Reading the interface of a minibinder against a bacterial DUF86 protein

The binder covers a helical surface of its target, a bacterial DUF86 domain-containing protein, where leucine, alanine and phenylalanine side chains lie among acidic and basic ones. It is a minibinder of 67 residues that meets this surface with a loop near its N-terminus and two helices.

Target sequence: MPPELGDRDRALVLDMILAAEDALGFVAGFDVKTFAGSKLHQNAATIRSIEVVGEAAGRLSPECRQAHDDVQWSEIIGMRHRLIHGYDKVSLDLVWQVLQEDLPDLLQALRRIHIA

Starting binder sequence: MRRHRRYRYEVSQLDPEERREYFIDFFLDFYRDNGGDLEVVDLFRPMFERHGVDITREEALEAIRRL

A model of the two together, with the target as the first chain:
């Protein structure tokens, strides 16, 4: 078993779990066509929830990240940058891919970390 | 007792009143940033529930009116 998480790291992991669940919840049941047609849902899933996950991951202690090196922390931390190609533009296809593939995988890993 | 909330990453550790204020502020900011669309009230209902924020639809509308 890895060492016990510090209280701050545990709170950050929980914040990431809850934000990821919010992002997935905003678009539950959507297909890409429905998602592309709703700026409100795009903004909700992207700007607040996905950005919160990346910021929280960046605040984790190096010890926590090293103990769970099966997670691609640098990619998670940089996720917001990759999804936004300009000040006010969102890459719709990349956001959709994150919501459908990357974020569910991360959520599973975060839940393992949280209960450890 | 009450603080102006700028620390967004340990939200899960806020006491219930601070958590309520944080999510209401986030909701209001989102409402304004998205053209004042009242659909935001219904969009955010499941998020409020997920975070244990006890706010009715009428209370959310009242918060908008006070902007």
């Amino acid at each position: 078993m890895p060492p016990e998480l510090g209280d701050r790291d545990r709170a950050l992991v929980l914040d990431m779990i809850l934000a990821a669940e919010d992002a997935l919840g905003f678009v539950a049941g959507f297909d890409v066509k429905t998602f592309a047609g709703s700026k409100l849902h795009q903004n909700a899933a992207t700007i607040r929830s996905i950005e919160v996950v990346g910021e929280a991951a960046g605040r984790l202690s190096p010890e926590c990240r090293q103990a769970h090196d099966d997670v691609q922390w640098s990619e998670i931390i940089g996720m917001r940058h990759r999804l936004i190609h300009g000040y006010d533009k969102v890459s719709l296809d990349l956001v959709w891919q994150v919501l459908q593939e990357d974020l569910p995988d991360l959520l599973q890993a975060l839940r393992r970390i949280h209960i450890a | 007792m009450r603080r102006h909330r700028r620390y967004r990453y340990e939200v899960s550790q806020l006491d219930p009143e601070e958590r309520r204020e944080y999510f209401i502020d986030f909701f209001l900011d989102f409402y304004r940033d998205n053209g004042g669309d009242l659909e935001v009230v219904d969009l955010f209902r499941p998020m409020f529930e997920r975070h244990g924020v006890d706010i009715t639809r009428e209370e959310a509308l009242e918060a908008i009116r006070r902007l």

All structures and outcomes here are computed rather than measured, with each mutation's effect inferred from a prediction of the interface. Each trial mutates the template, meaning the best design so far, and is compared with it. The first template is the starting binder.

Trial 1. Problem: Suppose V11→R and L43→Q are introduced into the binder. What happens to its binding? Solution: It is predicted to weaken greatly. In the template, loop residue V11 makes a backbone hydrogen bond to target D15, and L43 in helix 2 rests against target F26, L40 and H41. The mutant cannot be placed reliably on the target, so its contacts are unknown. A polar glutamine may suit that largely hydrophobic patch poorly, but either mutation could be responsible.

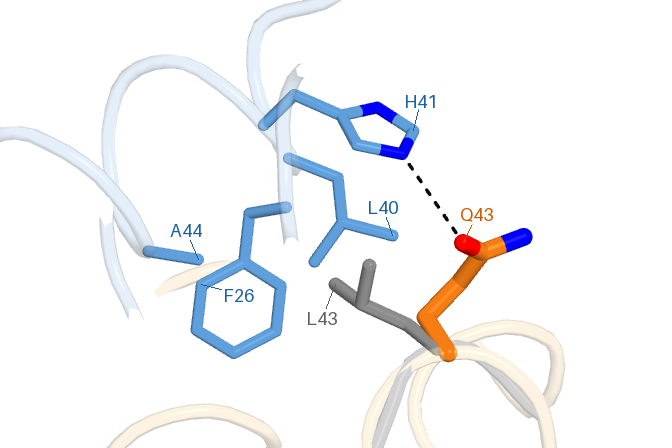
L43→Q, with the old side chain in gray, the new one in orange, and target F26, L40, H41 and A44 in blue. Each close-up shows one of several predicted models, with close polar atoms joined by dashes; the discussion ignores those that don't recur across predictions.

Trial 2. Problem: Would H51→Y disrupt binding to the target? Solution: Yes, predicted binding suffers. H51 in helix 2 touches target L18 and D22 and hydrogen-bonds to D22. Tyrosine keeps these contacts, and both it and binder R50 add hydrogen bonds to the backbone of target L18. The contacts do not explain the decline, though the larger ring may fit less comfortably.

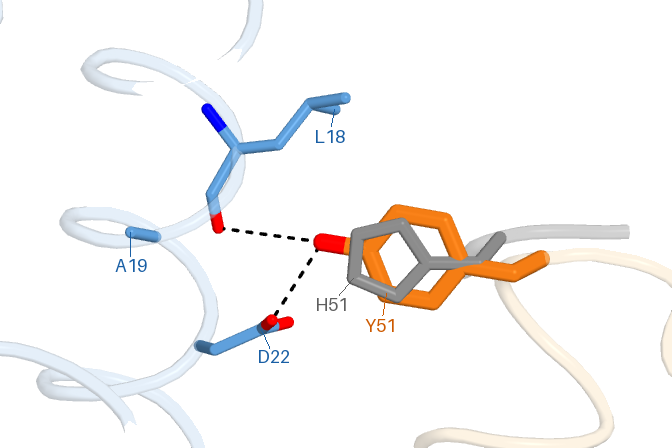
H51→Y beside target L18, A19 and D22.

Trial 3. Problem: The binder's loop receives R8→E and Y9→G. What happens to binding? Solution: Modelled binding decreases. Binder R8 only grazes target D15, whereas E8 lies against target D15 and L18, close to the like charge of D22. Glycine gives up the tyrosine's contact with target R59. The binder shifts, gaining some helix contacts but losing a salt bridge to target R8 and two backbone hydrogen bonds to target D15. Charge repulsion and a floppier loop are both plausible causes.

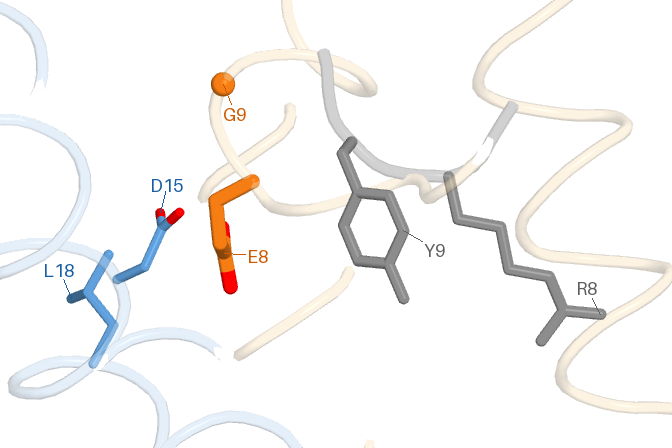
R8→E and Y9→G near target D15 and L18, with the old binder laid onto the new pose.

Trial 4. Problem: Would E10→K count as an affinity-maturing change? Solution: No, predicted affinity stays flat. E10 in the loop forms a salt bridge with target R8 and a backbone hydrogen bond to target D15. Lysine keeps only the backbone bond. Since reversing the charge costs so little, the salt bridge probably contributes little.

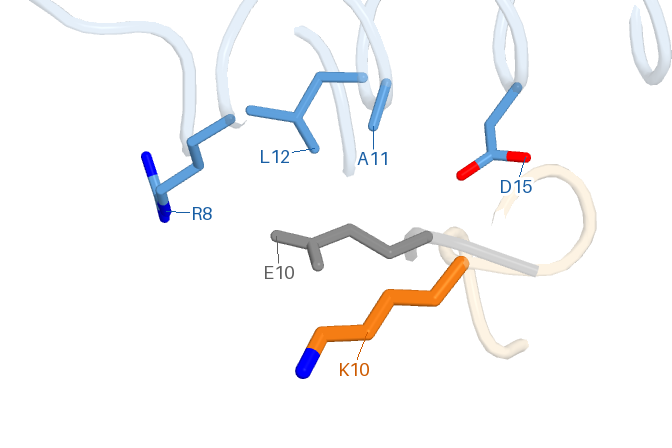
E10→K beside target R8, A11, L12 and D15.

Trial 5. Problem: Suppose R50→K is made in helix 2. How does binding respond? Solution: Little change is expected. Arginine lies against target E21 and pairs with target D22. Lysine forms salt bridges with both, touches target L18 and hydrogen-bonds to its backbone. Either positive side chain suits this acidic patch, and the added contacts bring no clear benefit.

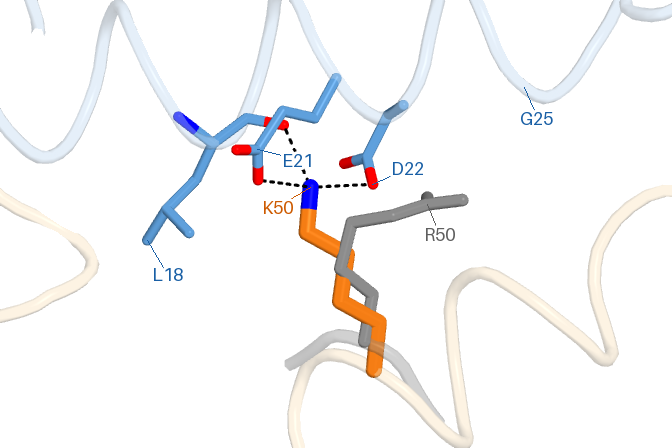
R50→K among target L18, E21, D22 and G25.

Trial 6. Problem: Would Y9→R together with F26→I in the binder disrupt binding? Solution: No, it looks undisturbed in the prediction. Loop position 9 loses its contact with target R59, and isoleucine in helix 1 only brushes target R48, against which phenylalanine rests. Binder E10 gains a salt bridge to target R59 and loses its backbone bond to target D15. Either the aromatic contacts matter little or the changes offset one another.

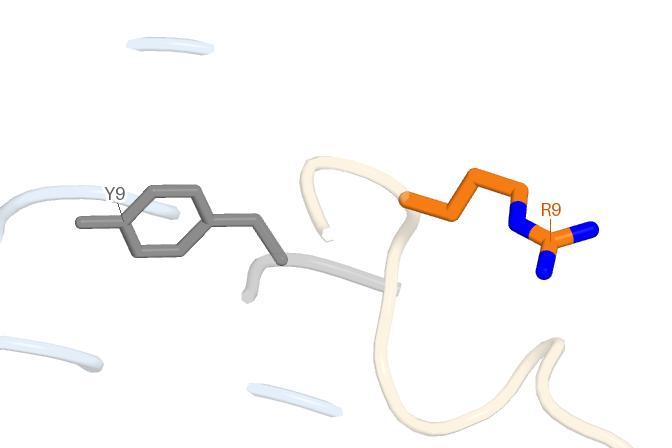
Y9→R, with the old binder laid onto the new pose and no target residue near enough to draw.

Trial 7. Problem: Helix 1 takes F30→N. What happens to binding? Solution: Computed binding decreases. The phenylalanine ring sits against target L40, N43 and A44, while asparagine scarcely reaches target A44 and I47. This patch seems to need a large nonpolar side chain to cover it, which a short amide cannot do.

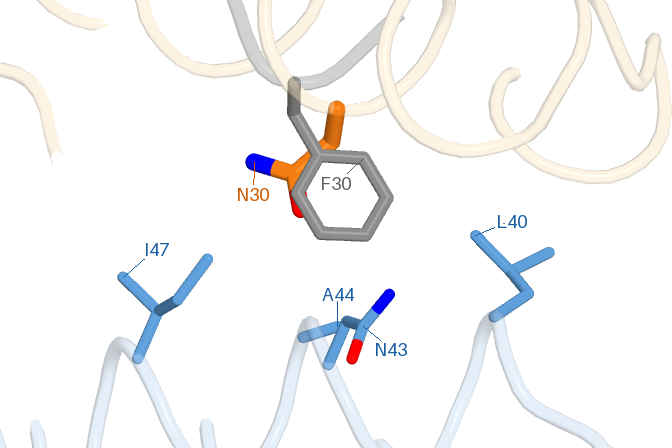
F30→N facing target L40, N43, A44 and I47.

Trial 8. Problem: Would R50→S mature affinity? Solution: No, modelled affinity is about the same. Serine replaces the salt bridge to target D22 with a hydrogen bond and loses the contact with target E21. Arginine, lysine and serine all fare alike, which suggests that a polar contact is enough at this helix position, with or without a charge.

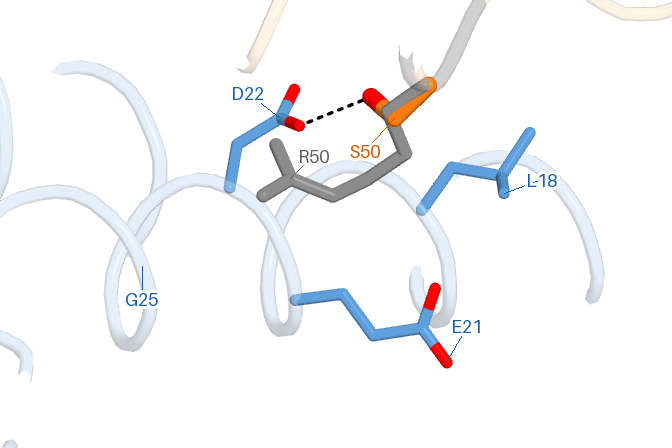
R50→S near target L18, E21, D22 and G25.

Trial 9. Problem: Suppose E10→P and N34→H are introduced together. What happens to binding? Solution: It is predicted to improve, and this design becomes the template. Proline exchanges the salt bridge to target R8 and the backbone bond to target D15 for packing against target R8, A11 and L12. Binder S12 also settles against target A11. In helix 1, H34 keeps the hydrogen bond to target N43, but position 34 and binder V40 both lose contact with target L40. Proline may stiffen the loop usefully, although this trial alone cannot divide the credit.

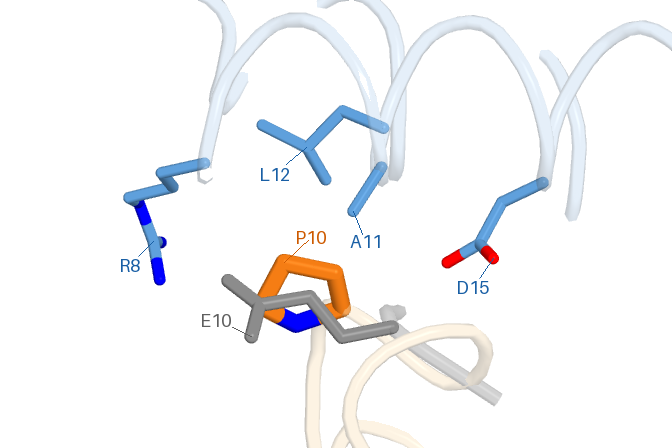
E10→P beside target R8, A11, L12 and D15.

Trial 10. Problem: Would Y7→N with H51→Y disrupt binding? Solution: Yes, it is expected to weaken. Loop residue Y7 has no lasting target contact, while N7 makes a backbone hydrogen bond to target R59. Y51 retains histidine's contact with target L18 and bond to target D22, and adds a bond to target R48. The new bonds do not explain the loss. H51→Y is the likelier cause, given its result alone in trial 2.

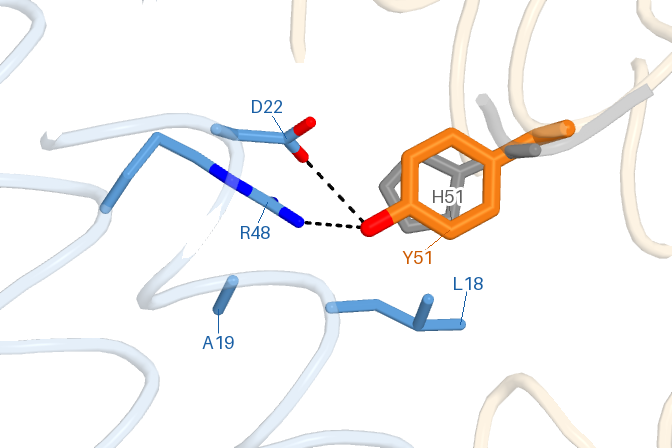
H51→Y among target L18, A19, D22 and R48.

Trial 11. Problem: M47→Q goes into helix 2. What happens to binding? Solution: Predicted binding falls. Methionine lies against target D22 and F26, and glutamine keeps both contacts while adding a hydrogen bond to D22. A nonpolar side chain probably suits the target's aromatic ring better, and the new bond may not repay the cost of stripping water from an amide.

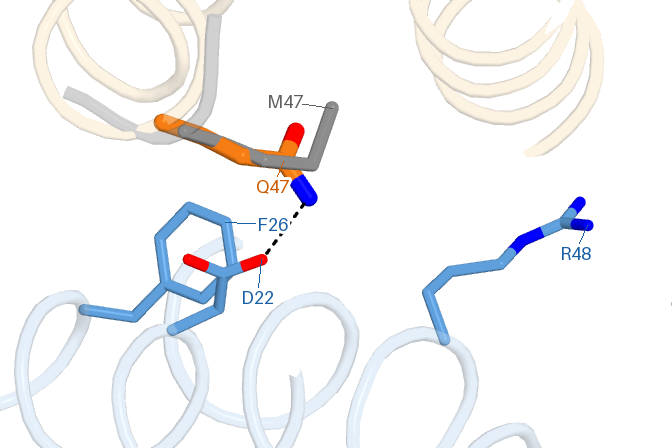
M47→Q beside target D22, F26 and R48.

Trial 12. Problem: Is P10→W an affinity-maturing change? Solution: No, it erodes predicted affinity. Like proline, tryptophan touches target R8, A11 and L12, and it restores the backbone bond to target D15. Elsewhere, binder S12 trades packing on target A11 for a hydrogen bond to its backbone, and binder R50 loses its salt bridge to target E21. Touching the same patch is apparently not enough, so proline's compact shape or backbone restraint may be what counts.

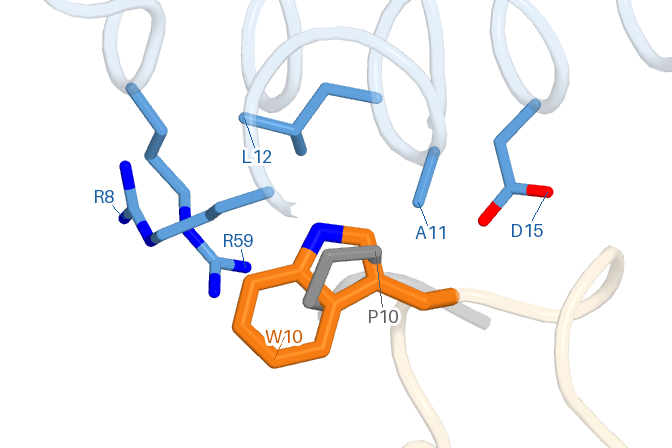
P10→W with target R8, A11, L12, D15 and R59.

Trial 13. Problem: Suppose the loop carries Y9→T. What happens to binding? Solution: The prediction shows little change. Tyrosine leans on target R59, which the shorter threonine hardly reaches. Binder R8 gains a backbone hydrogen bond to that same arginine, perhaps making up for a small loss.

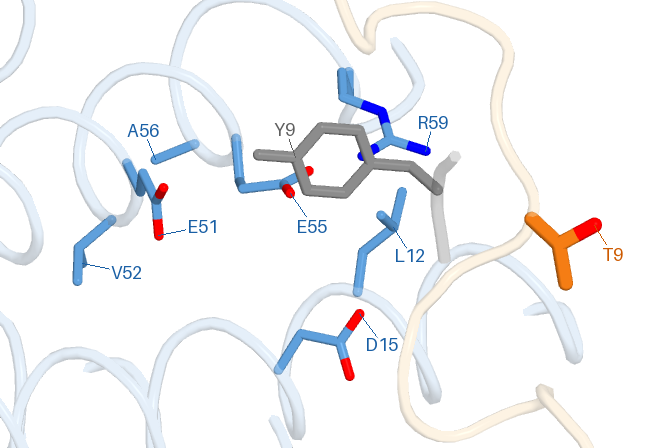
Y9→T near target residues including D15, E55 and R59.

Trial 14. Problem: Would H34→N disrupt binding? Solution: No, it enhances predicted binding, and this design becomes the template. Both residues hydrogen-bond to target N43, but restoring asparagine brings position 34 and binder V40 back against target L40. The smaller amide probably lets the helices sit more snugly. Only E10→P now separates the template from the start, so the gain in trial 9 can be credited to proline.

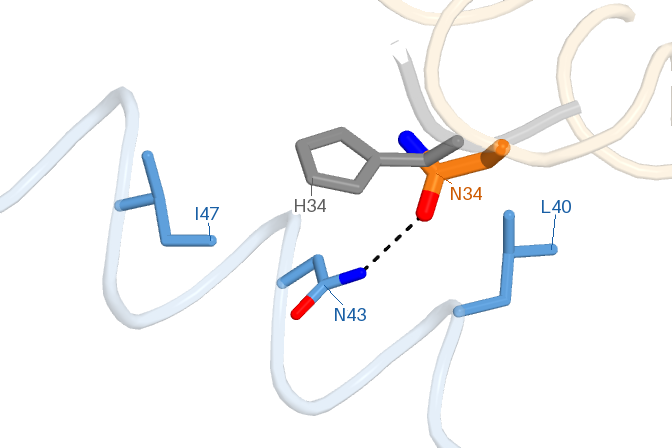
H34→N beside target L40, N43 and I47.

Trial 15. Problem: G36→Q is placed in the loop between helices 1 and 2. What happens to binding? Solution: Modelled binding stays put. Neither residue keeps in contact with the target, so there seems to be room for a side chain but little for it to do. Binder N34 loses its packing against target L40 without evident cost.

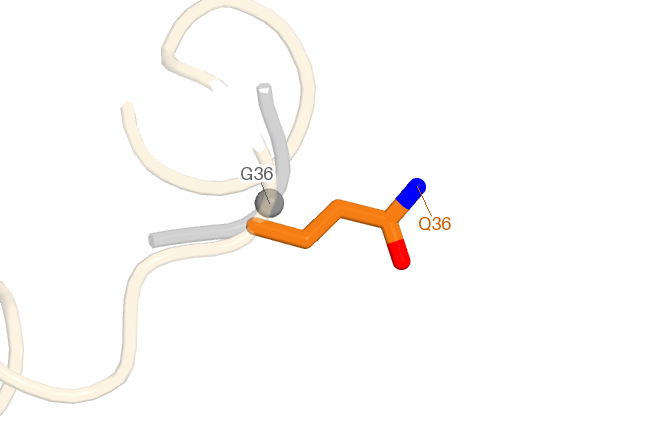
G36→Q, with no target residue close enough to draw.

Trial 16. Problem: Would H4→Y mature affinity? Solution: No, computed affinity stays level. H4 in the N-terminal loop has no persistent target contact. Tyrosine hydrogen-bonds to target E51, and binder R5 gains a salt bridge to the same residue. Polar contacts so near a chain end may return only about as much as they cost in lost flexibility and hydration.

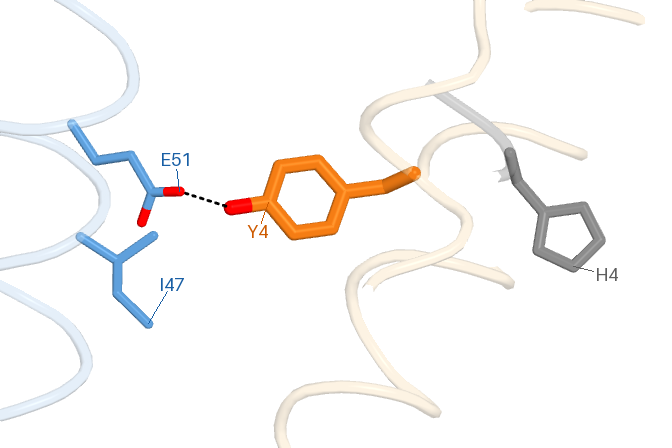
H4→Y near target I47 and E51, with the old binder laid onto the new pose.

Trial 17. Problem: Suppose N34→S and R50→P are combined. What happens to binding? Solution: It is expected to weaken sharply. Serine loses the hydrogen bond to target N43 and only skims target L40, which binder V40 also releases. Proline loses the salt bridges to target E21 and D22 and hardly meets target L18. Because serine is tolerated at position 50, distortion of helix 2 by proline is a likelier problem than lost charge, though N34→S may also contribute.

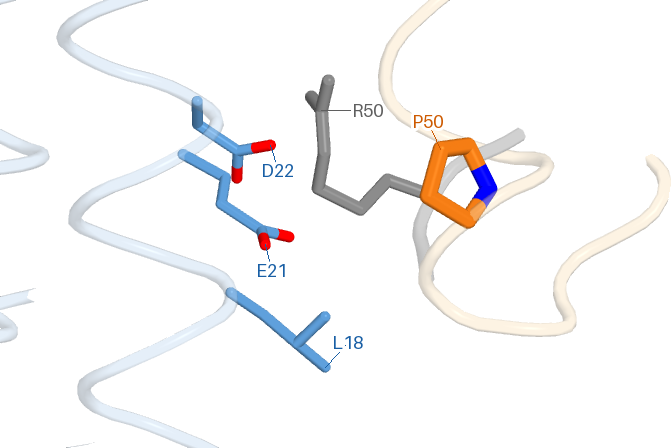
R50→P facing target L18, E21 and D22.

Trial 18. Problem: Would Y9→R on its own disrupt binding? Solution: No, modelled binding looks undisturbed. In this template tyrosine lies against target E55 and R59, while arginine makes only a glancing contact with R59. As with threonine, the result suggests that this loop position does not need an aromatic ring.

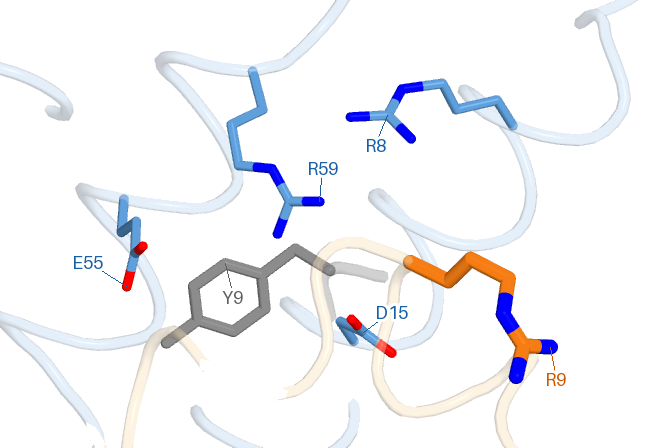
Y9→R with target R8, D15, E55 and R59.

Trial 19. Problem: The binder receives V11→R and H51→L. What happens to binding? Solution: Predicted binding drops steeply. R11 keeps valine's backbone bond to target D15. L51 still touches target L18 but cannot hydrogen-bond to target D22, and binder R50 loses its contact with L18. Binder Y9 gains a bond to target E55. Putting a nonpolar side chain beside target D22 may be costly, but V11→R also features in the large loss of trial 1, and neither mutation is tested alone.

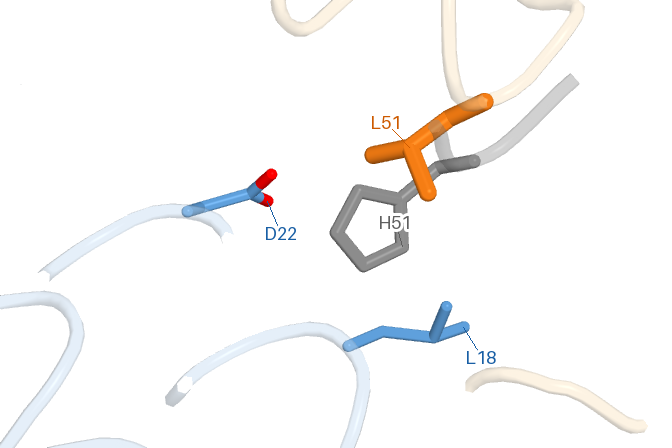
H51→L beside target L18 and D22.

The best design overall is the template from trial 14. It differs from the start only by E10→P and is predicted to bind far better, with a confidently modelled interface.

Final binder sequence: MRRHRRYRYPVSQLDPEERREYFIDFFLDFYRDNGGDLEVVDLFRPMFERHGVDITREEALEAIRRL

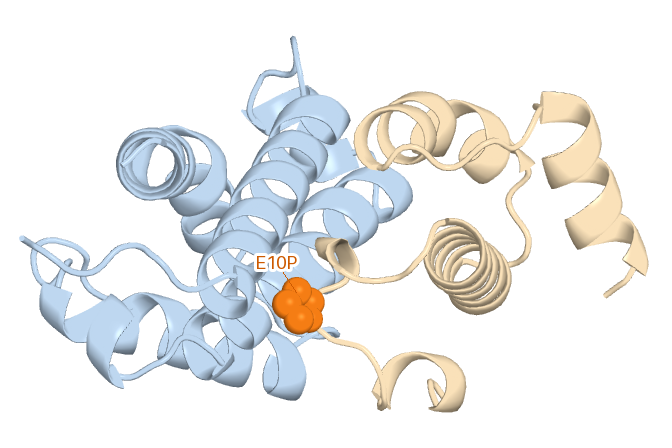
The final complex, with the target in pale blue, the binder in pale orange and the side chain introduced by E10→P as orange spheres.

Along the binder's loop, the predictions favor a compact, rigid proline at position 10, against target R8, A11 and L12, over glutamate, lysine or tryptophan. Next to it, binder V11 and S12 hydrogen-bond to target D15. On the helices, they favor nonpolar side chains over amides where binder F30 covers target L40, N43 and A44 and where binder M47 meets target F26. Modestly sized hydrogen-bonding residues flank this core: asparagine rather than histidine at 34 for target N43, and histidine rather than tyrosine at 51 for target D22. Binder positions 4 and 36 accept the replacements tried, position 9 accepts threonine or arginine, and position 50 accepts lysine or serine.

On the weaker evidence of paired mutations, the predictions also favor keeping binder V11 and L43, and avoiding glutamate at 8 with glycine at 9, serine at 34 with proline at 50, and leucine at 51. Added hydrogen bonds and salt bridges repeatedly bring no predicted gain, so this surface appears to reward a well-shaped loop and close hydrophobic packing more than extra polar contacts.